# Mutating an antibody against a Haemophilus repeat protein

Target, a Haemophilus tetratricopeptide repeat protein (possibly one domain of it): SFQSTAWADTLEQQFQQGLTAYEQSDYQTAFKLWLPVAEQGYAEAKFNLSVMYAKGQGVKQDDVEAVKWYRKAAEQGVANAQVILGFSYLLGKGVQVNKSLAKEWFGKACD

Starting antibody Fv: VH: QVQLVESGGGVVQPGRSLRLSCAASGFTLSKYAMHWVRQAPGKGLEWVAVIKRKASKKSYIESVKGRFTISRDNSKNTLYLQMNSLRVEDTAVYYCALQEFIEDGIYLNWGQGTLVTVSS VL: DVVMTQSPLSLAVTLGQPASISCRSTQSLEFAFGITGLNWFQQRPGQSPRRLIYKDPNRASGVPDRFSGSESGTDFTLKISRVEAEDVGLYYCMQTFQLPYTFGQGTKVEIK

Folding the sequences together gives this model.
Amino acid sequence: SFQSTAWADTLEQQFQQGLTAYEQSDYQTAFKLWLPVAEQGYAEAKFNLSVMYAKGQGVKQDDVEAVKWYRKAAEQGVANAQVILGFSYLLGKGVQVNKSLAKEWFGKACD
Amino acid sequence: QVQLVESGGGVVQPGRSLRLSCAASGFTLSKYAMHWVRQAPGKGLEWVAVIKRKASKKSYIESVKGRFTISRDNSKNTLYLQMNSLRVEDTAVYYCALQEFIEDGIYLNWGQGTLVTVSS
Amino acid sequence: DVVMTQSPLSLAVTLGQPASISCRSTQSLEFAFGITGLNWFQQRPGQSPRRLIYKDPNRASGVPDRFSGSESGTDFTLKISRVEAEDVGLYYCMQTFQLPYTFGQGTKVEIK
């Protein structure tokens, strides 16, 4: 069926449109497309938003906001987000330095 | 001080099996992701397998899937690579490696290597 | 899979002269905060690979100041400012951004 589409199929389509825009360096479009996808729980979109905040792509650069989105993705098991959250705590980027939490998140990335 | 010592290499005919061991000291092996990497004589390096902190979480390069099994024995602080149905192209020095997170990235800390030669 | 392409594959250098080794990935290796999943290794004849480094200021313990690394996008460069006899060997880049981890083909550095 063409439109009895599963909810996930629609989100995937929106995610892929954001990726196409991002690959063309159309960061404002990518952000607009990925934000609602991420808010609906799509882990890869959460990760991509965190990268956009960290780099200032399509939004004002903001390490605190980047870490908020990295944490959301890391809690869903996205390994690269877990690694980055570990480095955030190790280096004090967007959060206060906390080597114990850094070690914990690095460990989860190896689970 | 971290130390990794591989053993169990040797000369075997195609189709046979070998089990490599990697004795770890200076750290608790089960708290880290551990890898096997190989290097054919005169050739480049090739990643082979990883076992994560959850021992059921394993990944392999496609060419060894179904033939090689990575495992560990926490009581002996030892990593293993069981290699079945060996082929000539599996001939290589096999290194075990500890995955570490450092301030500038993710790094592998290498063992000494053990040679596996598969020939008729 | 991320493909790492290394050049040159062989490099003959006069003692005291500079050497430059390039590595290129098929995708970004950047995690965040200037941290990339790109590593350089040196393998001296008959020895296991050892970590080089590097990004200034982060240098592996015991690696001489003559080794430096730089990056631009998906292009990475290892430089040896003045090659010494002990620098003979194989040099590899490796990505640790995603599994399977992958290596460049290697660059053999020789003195000539």

The site is mostly helical. Initially, VH meets the target's end, around F106, C110 and D111, while VL covers I84, F87, S88 and L91. Antibody residues are labelled VH or VL and numbered sequentially along each chain; unlabelled residues are the target's.

Every structure and binding effect here is computed, not measured. Each design is compared with the baseline, the best design so far.

## Design 1

Would VL F33→Y help or hurt the predicted interaction?

Result: Help. This CDR-L1 ring keeps its contacts with S88 and K93, trades I84 for F87, and now hydrogen-bonds to S88. The added hydroxyl probably suits this partly polar spot. This becomes the baseline.

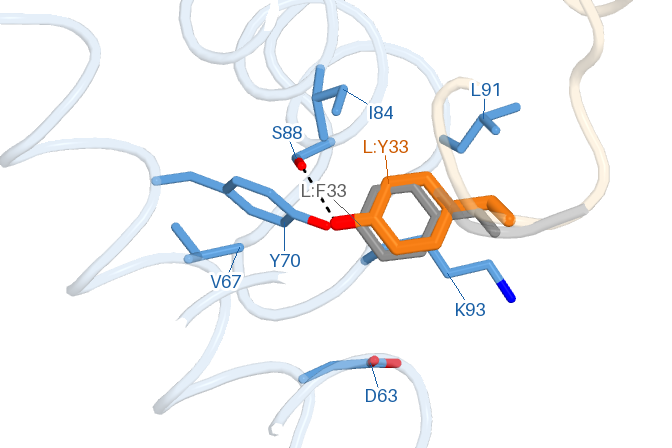
VL F33→Y near target I84, S88 and K93, with the old side chain gray, the new one orange and target residues blue. Here and below, any dashes link polar atoms that lie close in one sampled model; the text follows the consensus of the predictions, so the two can differ.

## Design 2

Does VH F101→P reduce predicted binding?

Result: Yes, it reduces it. In CDR-H3, phenylalanine lies against V83, F106 and C110, whereas proline finds no lasting contact. Its neighbours reach F106, apparently without making up the loss. The baseline stays.

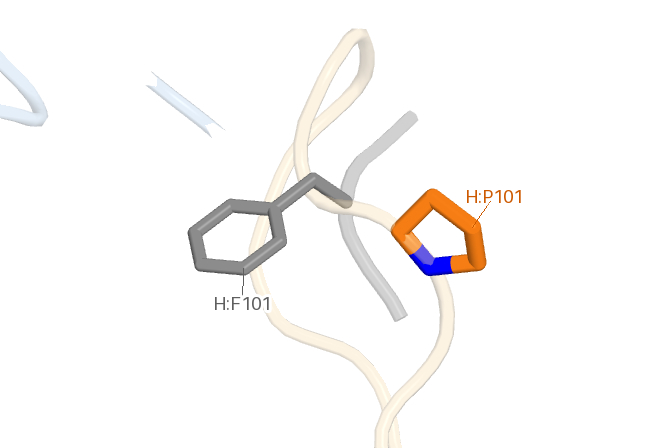
VH F101→P, with the old binder laid onto the new pose and no target residue close enough to draw.

## Design 3

Would a design with VH R53→K, VH F101→W, VL E30→W and VL I35→R outcompete the baseline?

Result: No, it is predicted to lose badly. The model cannot place it reliably. The mutations disturb CDR-H2's salt bridge to D111, CDR-H3's aromatic packing and CDR-L1's contacts with F87 and L91, but none can be blamed individually.

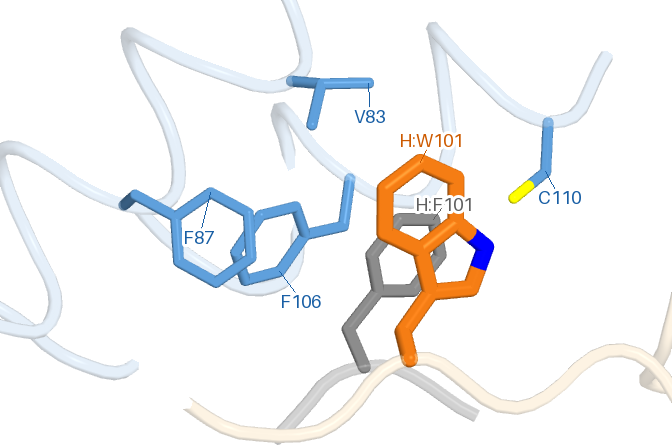
VH F101→W near target V83, F87, F106 and C110.

## Design 4

Would VH I102→F, VL Y33→E, VL I35→V and VL F97→Q help or hurt?

Result: Hurt, severely, in the prediction, and no dependable pose emerges. VH I102 and VL F97 only graze the target beforehand, so losing the VL Y33 ring and shortening VL I35, both against F87, are likelier but unproven causes.

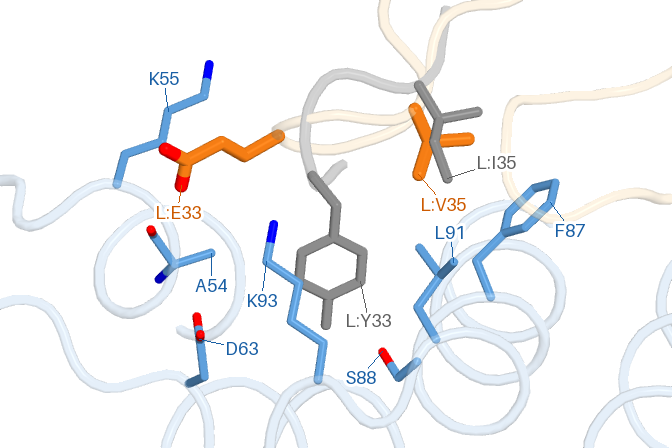
VL Y33→E and VL I35→V near target F87, S88, L91 and K93.

## Design 5

Do VH Y32→N, VH F101→P, VH I102→Q and VL F31→L reduce predicted binding?

Result: No, they increase it. VH P101 now rests on F106 and G107, VH Q102 brushes K103, and VH E103 gains K99 and K103. VL L31 trades V83 for N80 and I84, while VH position 32, in CDR-H1, stays out of steady contact. Proline hurts alone, so its effect seems to depend on the accompanying mutations. All four enter the baseline.

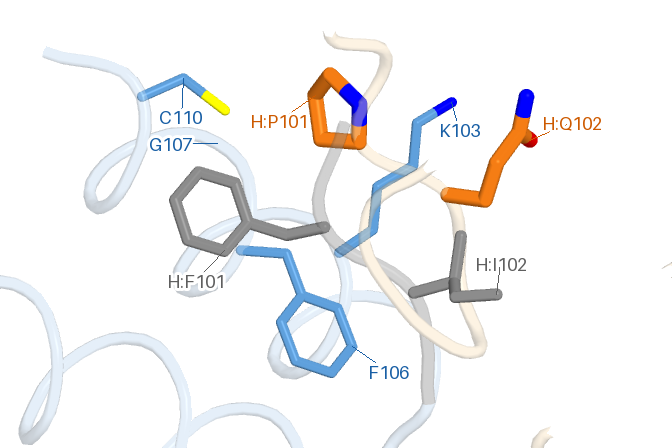
VH F101→P and VH I102→Q near target K103, F106 and G107, with the old binder laid onto the new pose.

## Design 6

Would VH N32→Y, VH P101→F, VH Q102→I and VL Y33→F together outcompete the baseline?

Result: No, this design would plausibly lose. The pose shifts. VH F101 regains broad hydrophobic contact, but the hydrogen bond to S88 disappears, as do VH E103's contacts with K99 and K103. The four reversions are discarded.

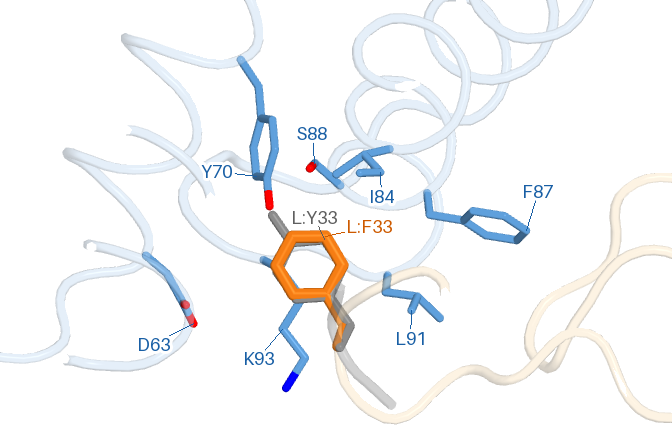
VL Y33→F near target I84, F87, S88 and K93.

## Design 7

Would VH P101→R, VH D104→G and VL A32→G help or hurt the modelled interaction?

Result: Neither, really. VH R101 meets C110 instead of F106 and G107. The glycines give up packing on L90 and I84, while VL L31 gains a backbone hydrogen bond to Y70. Gains and losses may cancel, and the baseline stays.

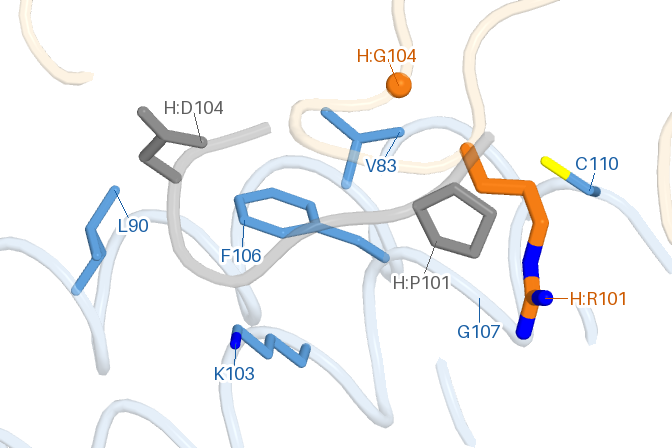
VH P101→R and VH D104→G near target L90, F106 and C110.

## Design 8

Do VH R53→K, VL L31→V and VL P57→S reduce predicted binding?

Result: Yes, sharply. VH K53 keeps the D111 salt bridge but loses arginine's hydrogen bonds with the G107 and C110 backbone. VL V31 leaves N80 and I84 for F87, and VL S57, in CDR-L2, lets go of L91. With losses on both chains, no single cause stands out.

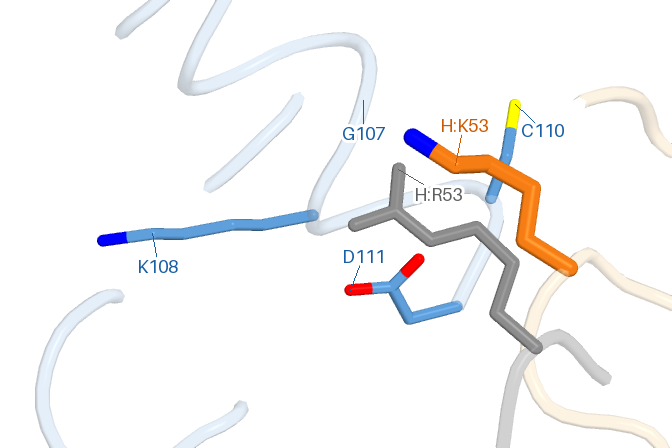
VH R53→K near target G107, C110 and D111.

## Design 9

Would a design with VH D104→G and VL I35→N outcompete the baseline?

Result: No, it is expected to fall far behind, with no trustworthy pose. The original residues lie against L90 and F87, respectively. The same glycine is tolerated in design 7, so suspicion falls on placing polar asparagine beside the F87 ring.

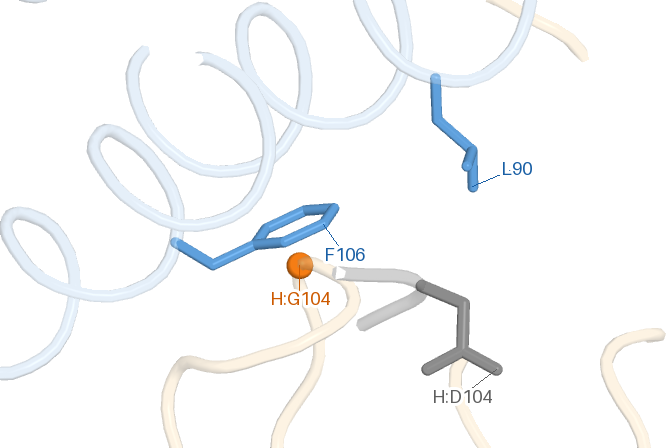
VH D104→G near target L90 and F106, with the variant laid onto the earlier pose.

## Design 10

Would VL A32→P help or hurt predicted binding?

Result: Neither, really. Proline keeps alanine's contact with I84 and adds nonpolar V51 and A54. However, VH K57 loses its hydrogen bond to the D111 backbone, perhaps offsetting the gain. The baseline stays.

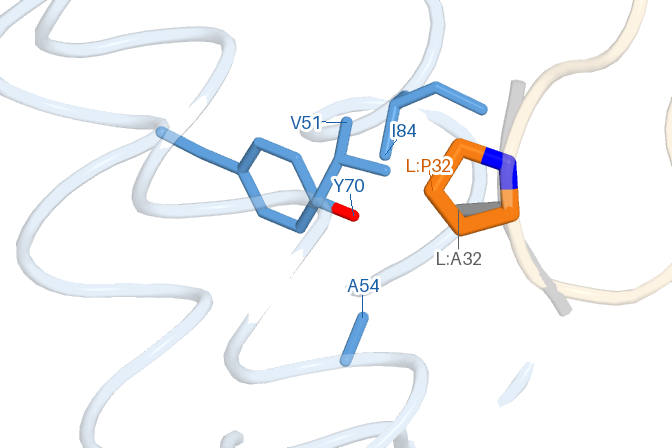
VL A32→P near target V51, A54 and I84.

## Design 11

Does VH P101→L reduce predicted binding?

Result: Yes, greatly. Leucine keeps F106 and swaps G107 for F87 and L90, but the pose shifts. VH E103 loses K99 and K103, and VH K57 loses its hydrogen bond. Loop placement may matter more here than extra hydrophobic contact.

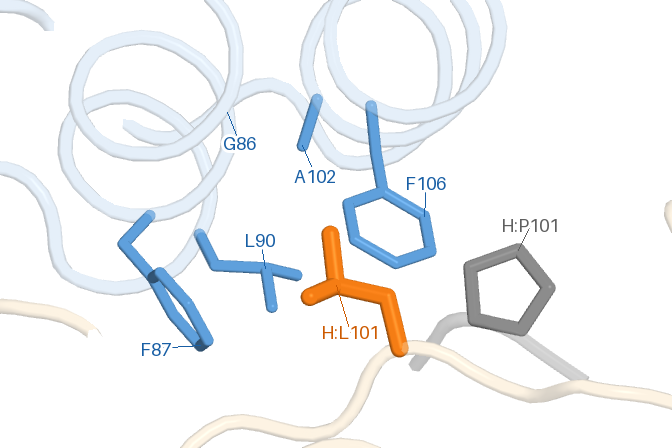
VH P101→L near target F87, L90 and F106, with the old binder laid onto the new pose.

## Design 12

Would a design with VL A32→P and VL F97→M outcompete the baseline?

Result: Yes, plausibly it would. VL P32 again adds V51 and A54, and VL M97, in CDR-L3, keeps phenylalanine's backbone hydrogen bond to N80. Proline alone is neutral, which points to methionine or the pairing, though the contacts do not show why. Both join the baseline.

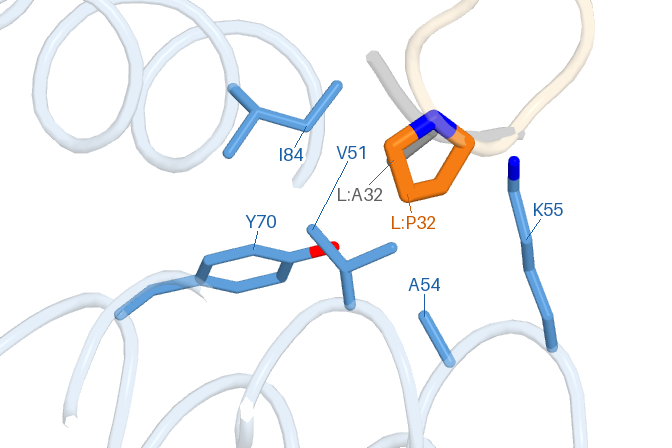
VL A32→P near target V51, A54, Y70 and I84.

## Design 13

Would VL E30→D and VL I35→L help or hurt the predicted interaction?

Result: Hurt. The shorter acid still forms a salt bridge with target K55, while leucine keeps F87 but loses I84. These small changes do not clearly explain the decline, and neither mutation is kept.

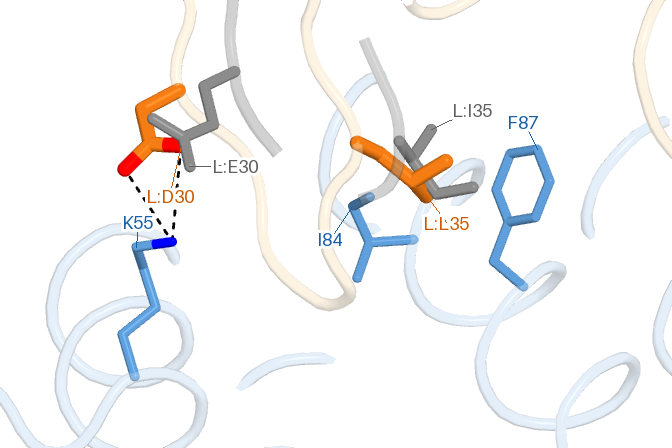
VL E30→D and VL I35→L near target K55, I84 and F87.

## Design 14

Do VH R53→K, VH G105→N and VL I35→M reduce predicted binding?

Result: No, they increase it. This time VH K53 preserves the G107 and C110 hydrogen bonds as well as the D111 salt bridge, and VH K52 gains a hydrogen bond to the A109 backbone. VL M35 holds F87 but drops I84, and VH N105 loses glycine's faint contacts. The extra CDR-H2 bonding may explain the gain, although no mutation is isolated. All three are kept.

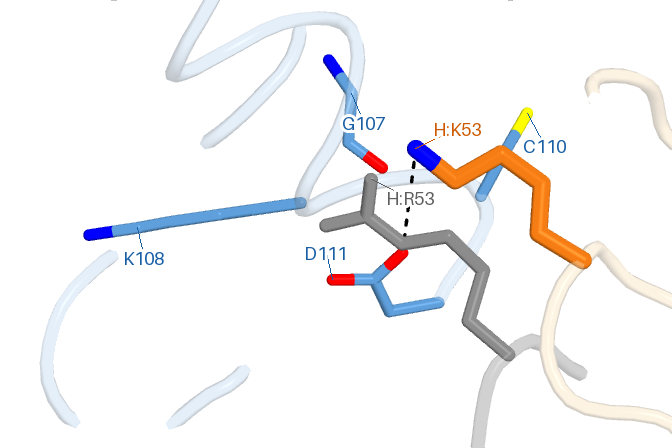
VH R53→K near target G107, C110 and D111.

## What the target wants

Design 14 is the best overall, predicted to bind far better than the start and modelled with a confident interface.

Final sequence: VH: QVQLVESGGGVVQPGRSLRLSCAASGFTLSKNAMHWVRQAPGKGLEWVAVIKKKASKKSYIESVKGRFTISRDNSKNTLYLQMNSLRVEDTAVYYCALQEPQEDNIYLNWGQGTLVTVSS VL: DVVMTQSPLSLAVTLGQPASISCRSTQSLELPYGMTGLNWFQQRPGQSPRRLIYKDPNRASGVPDRFSGSESGTDFTLKISRVEAEDVGLYYCMQTMQLPYTFGQGTKVEIK

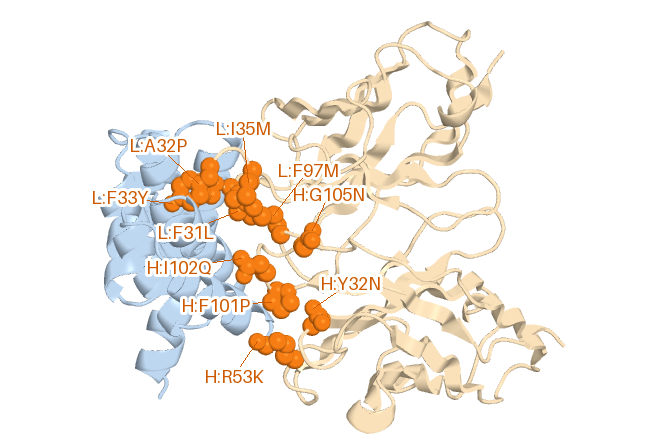
The final complex, with the target pale blue, the binder pale orange and side chains that differ from the start as orange spheres.

At the target's end, the predictions favor a basic residue at VH 53, pairing with D111 and hydrogen-bonding to the nearby backbone. In CDR-H3, they favor VH P101 alongside VH Q102 and its other companion mutations, rather than proline introduced alone.

In CDR-L1, the clearest preference is tyrosine at VL 33, packing on F87 and hydrogen-bonding to S88. The best design also sets nonpolar VL L31 and VL P32 against I84, VL M35 against F87 and acidic VL E30 near target K55, with VL M97 beside N80.

The predictions argue against leucine at VH 101 and, less certainly, against polar or charged residues at VL 35 or losing the VL 33 ring. Extra contacts alone do not reliably improve predicted binding.